Mutating a Nanobody Against a BamD-like Domain

The target is an outer membrane lipoprotein BamD-like domain-containing protein from a Gammaproteobacteria bacterium, and the sequence used may be just one domain of it. The binder is a nanobody of 123 residues. All structures and outcomes here are predictions from a computer model, and none has been tested by experiment.

Target sequence: MVKETIKRVRNEDRKAKKLYTSARSLLVTDQYNQSIDLFLNYLDVYPENHYVPDATYWLGRAYAAKGDRHNAKKVFVGFQHDYVLHHKFSNSLYELAIIEHELKEDKRATLLLKSMIKKFPNHNSIIQAKALLKTIQADQVTKDVTKPESKTKLETTVTK

Starting nanobody: QVQLVESGGGLVQAGGSLRLSCAASESTSDIVNIGWFRQAPGPEREFVATINELFRKTYYRNSVKGRFTISRDNAKNTVYLQMNNMKPEDTAVYYCAASVSFRSYDAGSYSYWGQGTQVTVSS

This is the structural model for those sequences.
Amino acid sequence: MVKETIKRVRNEDRKAKKLYTSARSLLVTDQYNQSIDLFLNYLDVYPENHYVPDATYWLGRAYAAKGDRHNAKKVFVGFQHDYVLHHKFSNSLYELAIIEHELKEDKRATLLLKSMIKKFPNHNSIIQAKALLKTIQADQVTKDVTKPESKTKLETTVTK
Amino acid sequence: QVQLVESGGGLVQAGGSLRLSCAASESTSDIVNIGWFRQAPGPEREFVATINELFRKTYYRNSVKGRFTISRDNAKNTVYLQMNNMKPEDTAVYYCAASVSFRSYDAGSYSYWGQGTQVTVSS
């Protein structure tokens, strides 16, 4: 009765932790497809387990490492929606900004980077976030200079 | 921004069938769950069915399992609810809903809602 319920819950927690740690190990060894499969299984089978936010974040990182930008974006958007207080939230802003830039969605990447820099100015990736933002802003200036139809703006220097 | 438009509601006799449609805008690339809730007289919208695109699974309220089928036409960006063997208890306003959240059952996790379509099952 109560003892059997406690034993069942402890067994489920052990299985969930083993599945999560196996998915993490596969990611560390660059076995992206297998890692993704185990993370998806974990999130489906153990949706209320305490590793769910961590598993969601690392699933996004696994998709990104595989080069699956569409699914990586989907996972990080969901992570940011569900886990705003998670300690990896600021990391997810940076990771999604990289993905959006690779997808040529520079307006979205800019918003993510500006939000991260404003809200998490002491983050350990802040230098990389500022550098990426500068790169995106320089690309915008380069595009404006190479547009032949903007005669009056073509010769102006970067104003901001 | 996801826009959802329902159609196919109406009156049906008990034991009959209806098919609901939900057309979604082209900006559904971030959506994890898209599905159906319903509201009878009362304050709460109850979960009916959803497709979770990340897990590639469908989820159903227990009282509709075996009678209702949710499906999706990816080319049309449209989600369907086929309702068979309908009962008076199925009478409600049916809402299409969509979410970026991985949580399938909780109406509070859904950010995008259609305007609803009335379904009435006469005995």

The site is mostly helical. One side includes target L40, L43 and D44, followed by a loop bearing P47 and E48, and the other runs from target N71 to D82. Residues are numbered sequentially along each chain, without an antibody numbering scheme.

The nanobody meets this surface with its three complementarity-determining regions (CDRs). It begins with D30 and V32 in contact from CDR1, L54, F55, K57 and Y59 from CDR2, and V100, S101 and F102 from CDR3. Every mutation is made in the nanobody and compared with the current lead, which at first is the starting design.

Mutant 1. In simulations of the complex, L54N is predicted to bind far less favorably than the current lead. The CDR2 leucine rests against target L40 and V75, whereas asparagine only grazes these and the nearby Y63, N71 and K74. Binder Y59 gains some packing against target D44, but a polar amide is probably a poor replacement for leucine on a nonpolar patch.

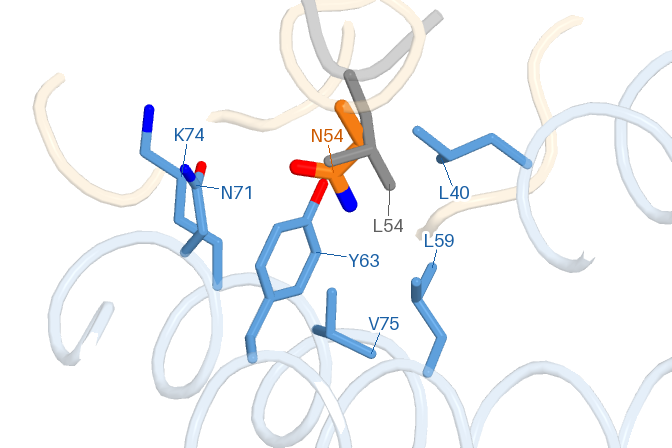
L54N near target L40, L59, Y63, N71, K74 and V75, with the old side chain in gray, the new one in orange and target residues in blue. The close-ups each come from a single predicted structure, whose polar contacts are dashed; some don't hold up in repeat predictions, and the text doesn't count them.

Mutant 2. L54E is predicted to be much weaker than the current lead. The model cannot place the glutamate with confidence, so no new contacts can be described. Taken with the asparagine result, this suggests that the surface formed by target L40 and V75 needs a hydrophobic partner, even with the positive K74 close by.

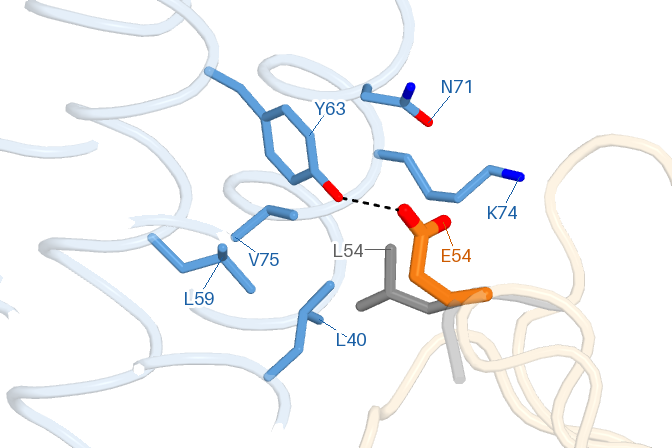
L54E among target L40, L59, Y63, N71, K74 and V75.

Mutant 3. V100Q is likely a setback. Both valine and glutamine at this CDR3 position lie against target V77 and H81, so the contacts alone do not explain the loss. One possibility is that a compact, nonpolar side chain covers this surface at less cost than a flexible, polar one.

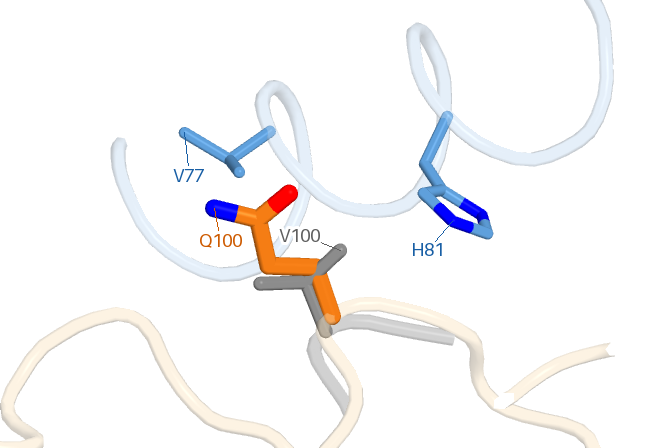
V100Q beside target V77 and H81.

Mutant 4. The modelled V100K variant engages the target far less strongly than the current lead does. Lysine keeps the valine's contact with target V77 but loses the one with H81. Both replacements at position 100 are longer and more polar than valine, and lysine may pay an added price for bringing a charge against a nonpolar surface.

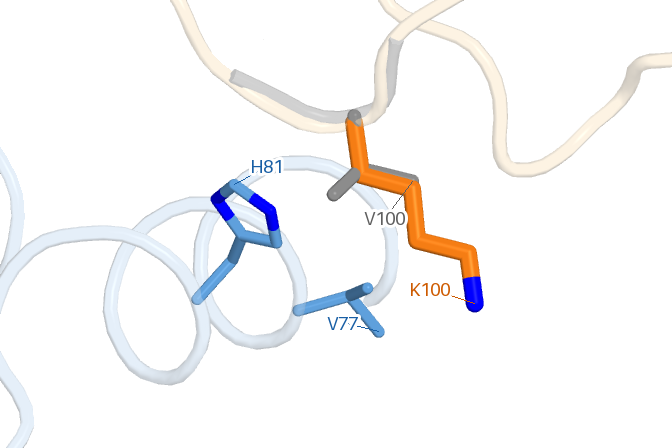
V100K with target V77 and H81.

Mutant 5. Here D30N raises predicted binding. The CDR1 aspartate sits against target V77, while the asparagine lies against K73 instead. The mutation removes a negative charge with little change in size, which may make the residue easier to shield from water, although the contacts offer no clear explanation. D30N is carried forward in the current lead.

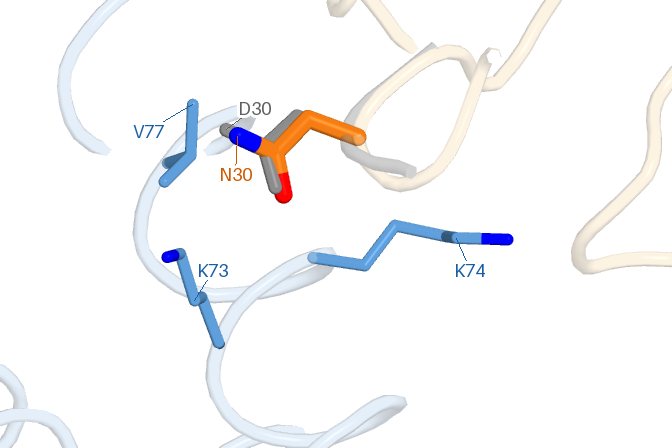
D30N near target K73, K74 and V77.

Mutant 6. V32P sharply lowers the computed affinity. In the current lead this CDR1 valine has no stable contact with the target, and proline adds one with K74. Other residues shift, however: binder L54 leaves target L40 and Y63 for K74, and binder F55 loses target D44. Proline restricts the backbone and lacks an amide hydrogen, so it may reshape CDR1 and unsettle the neighboring CDR2.

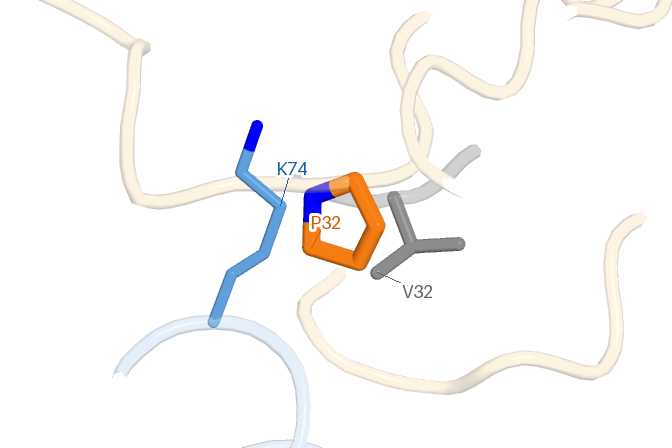
V32P next to target K74.

Mutant 7. In simulations, F55W is predicted to bind less favorably than the current lead. The CDR2 phenylalanine lies across target L40, L43 and D44. Tryptophan retains the leucine contacts but loses D44, which suggests that its larger ring system fits this part of the helix less well.

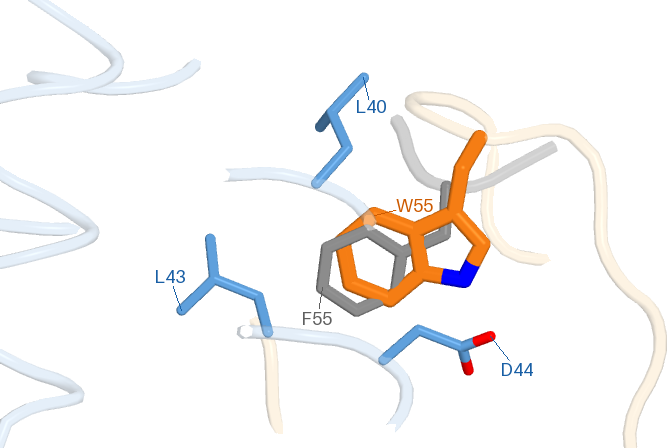
F55W alongside target L40, L43 and D44.

Mutant 8. S101H is predicted to be much weaker than the current lead. The CDR3 serine donates a hydrogen bond to target D82, whereas the histidine has no reliably modelled position. Histidine can also form hydrogen bonds, so the likelier difficulty is fitting a rigid ring into the space that serine occupies.

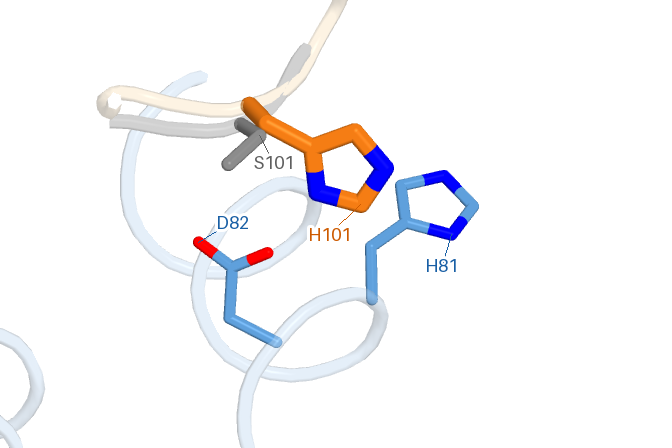
S101H near target H81 and D82.

Mutant 9. R103M is likely a step backward. The CDR3 arginine forms a salt bridge with target E48, which methionine cannot do, and the new side chain merely brushes D82. A positive charge probably suits a position within reach of these acidic residues.

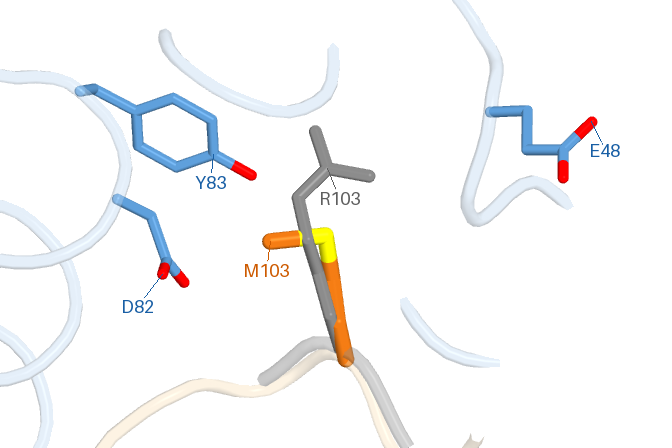
R103M with target E48, D82 and Y83.

Mutant 10. The modelled Y59N variant engages the target less strongly than the current lead does. The CDR2 tyrosine forms a hydrogen bond with target D44, while asparagine makes no lasting contact, presumably because it is too short. Binder L54 also loses target L40 and Y63, and binder F55 loses D44, so the tyrosine may help to seat the whole loop.

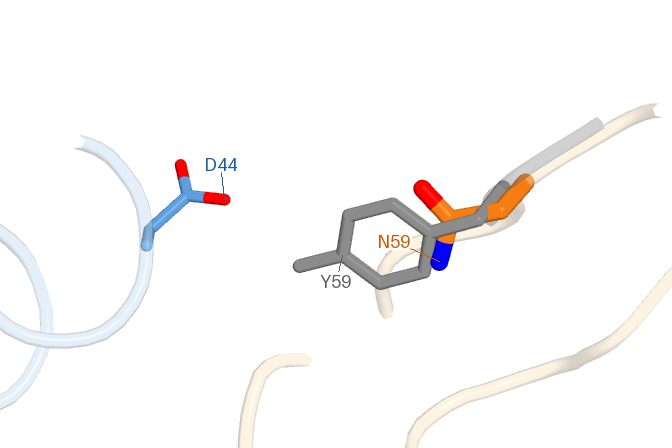
Y59N and target D44.

Mutant 11. Here S29A keeps predicted binding about steady. The CDR1 serine only skims target H70 and K74, and alanine skims K74 alone. The hydroxyl group seems to contribute little at this edge of the interface, and the current lead retains serine.

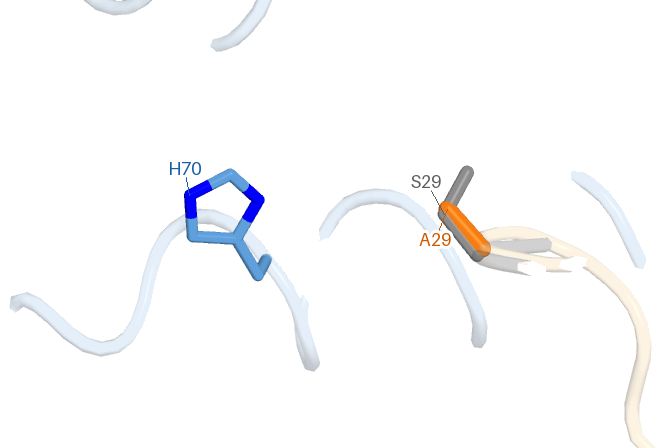
S29A near target H70.

Mutant 12. Y59R lowers the computed affinity. Arginine could in principle replace the tyrosine's hydrogen bond to target D44 with a salt bridge, but it forms no persistent contact, and binder L54 again loses target L40. As neither asparagine nor arginine substitutes well, the rigid reach of tyrosine appears to matter more than polarity or charge alone.

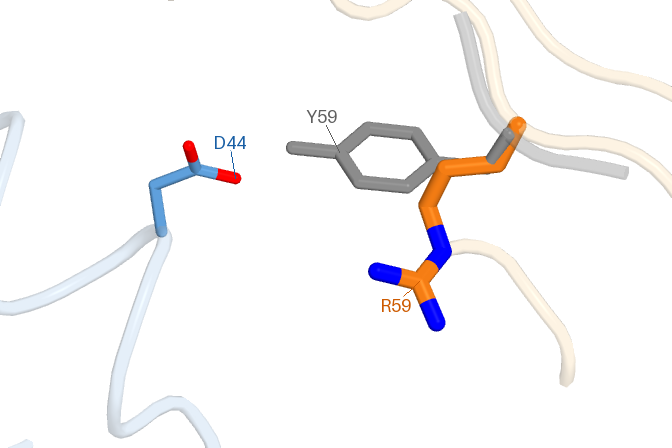
Y59R and target D44.

Mutant 13. In simulations, S101N is predicted to bind about as favorably as the current lead. Asparagine preserves the hydrogen bond to target D82 and also rests against that residue. Nearby, binder F102 trades target T56 and V75 for P47 and V52, and binder R103 gains a hydrogen bond to the backbone of P47. These gains and losses apparently balance, and the mutation is not kept.

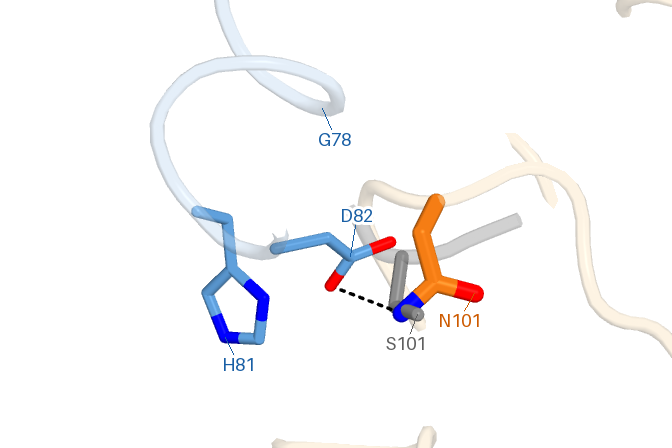
S101N beside target G78, H81 and D82.

Mutant 14. F55I is predicted to be stronger than the current lead. Isoleucine keeps the phenylalanine's contacts with target L43 and D44 but gives up L40, and binder R103 loses its salt bridge to target E48. The gain is therefore not evident from the contacts, though a smaller, branched side chain may sit more comfortably against the helix. The current lead now carries D30N and F55I.

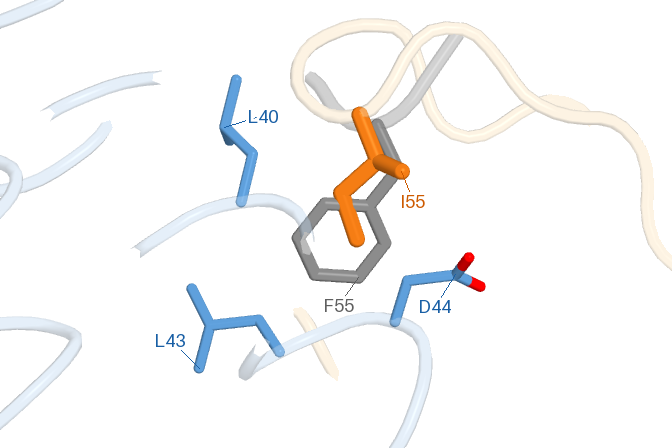
F55I alongside target L40, L43 and D44.

Mutant 15. S101G is likely a wash. Glycine gives up the hydrogen bond to target D82 and has only glancing contact with G78, H81 and D82. Meanwhile, the backbone of binder S29 gains a hydrogen bond to target K74, binder F102 reaches G78, and binder N30 loses a contact it makes with V77 in the current lead. Since glycine and asparagine are tolerated and histidine is not, size may matter more here than the hydrogen bond. Serine stays.

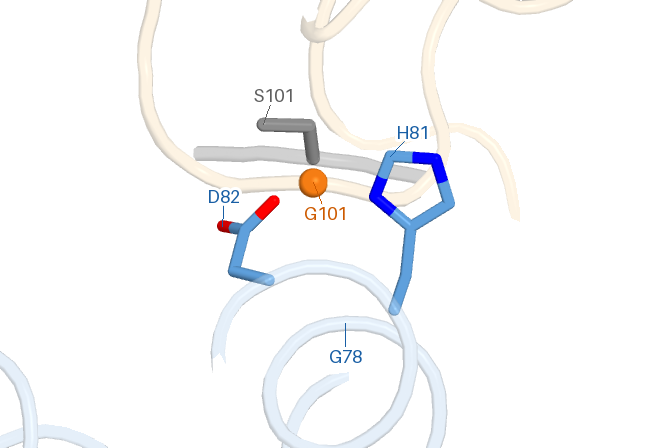
S101G beside target G78, H81 and D82.

Mutant 16. The modelled I55V variant engages the target less strongly than the current lead does. Valine, one carbon smaller than isoleucine, keeps target D44 but no longer reaches L43, and binder F102 loses target T56 and V75. The series at position 55 points to a preferred size, with the aromatic rings bulkier than ideal and valine too small.

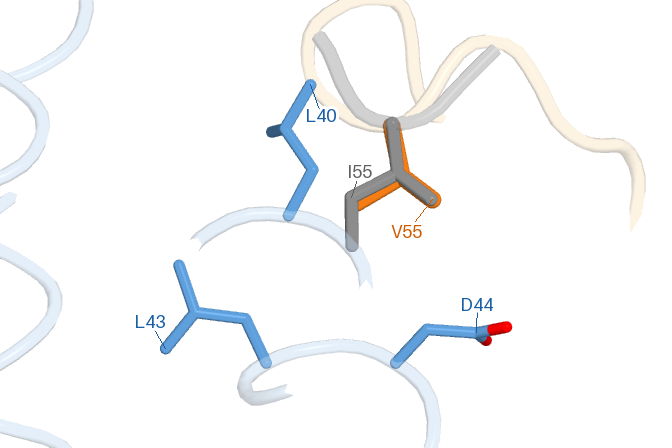
I55V near target L40, L43 and D44.

Mutant 17. Here S104R raises predicted binding. The CDR3 serine has no regular contact with the target, but arginine forms hydrogen bonds to the backbone of target L43 and D44 and lies against P47. Binder L54 also gains packing against target K74, as does binder R103 against D82. Arginine's length and hydrogen bond donors probably suit the carbonyl groups exposed where this helix ends. S104R joins D30N and F55I in the current lead.

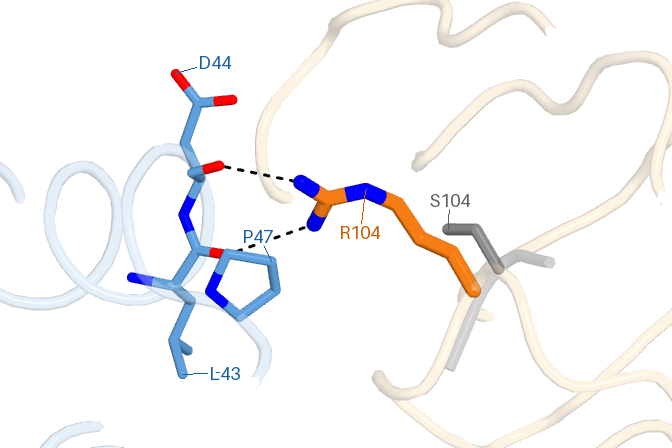
S104R with target L43, D44 and P47.

Mutant 18. D106R leaves the computed affinity about unchanged. The CDR3 aspartate makes no consistent contact with the target, and arginine only grazes E48, while binder Y59 gains packing against target D44. Reversing the charge seems to achieve little when the side chain remains at the margin of the site, and the mutation is not kept.

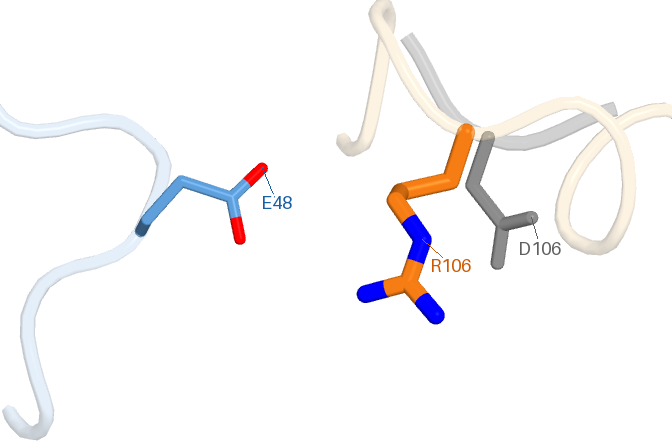
D106R near target E48.

The best design overall combines D30N, F55I and S104R. It is predicted to bind far more favorably than the starting nanobody, and its interface is modelled with confidence.

Final nanobody: QVQLVESGGGLVQAGGSLRLSCAASESTSNIVNIGWFRQAPGPEREFVATINELIRKTYYRNSVKGRFTISRDNAKNTVYLQMNNMKPEDTAVYYCAASVSFRRYDAGSYSYWGQGTQVTVSS

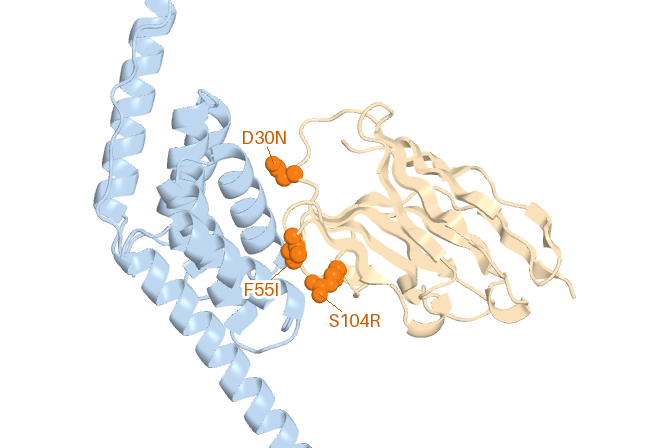
The whole final complex, with the target in pale blue, the nanobody in pale orange and the side chains that differ from the start as orange spheres.

For this target, the predictions favor hydrophobic side chains of moderate size at binder positions 54, 55 and 100. In the final model, L54 lies against target Y63, N71 and K74, I55 against L43 and D44, and V100 against V77, G78 and H81. Binder F102 covers target L43, T56, L59 and V75, although no mutant tests its contribution.

Around this core, the predictions favor polar groups that can reach their partners. Binder Y59 forms a hydrogen bond with target D44, and R104 bonds to the backbone of L43 and D44. The untested binder K57 and S111 add a salt bridge to D44 and a hydrogen bond to H81, respectively. Arginine is preferred to methionine at position 103, which ends up against target D82, and asparagine to aspartate at position 30. Position 101, facing D82, accepts serine, asparagine or glycine, while the peripheral positions 29 and 106 are indifferent to the mutations tried.

The predictions argue against polar or charged residues at positions 54 and 100, tryptophan or valine at 55, histidine at 101, proline at 32, and asparagine or arginine in place of Y59.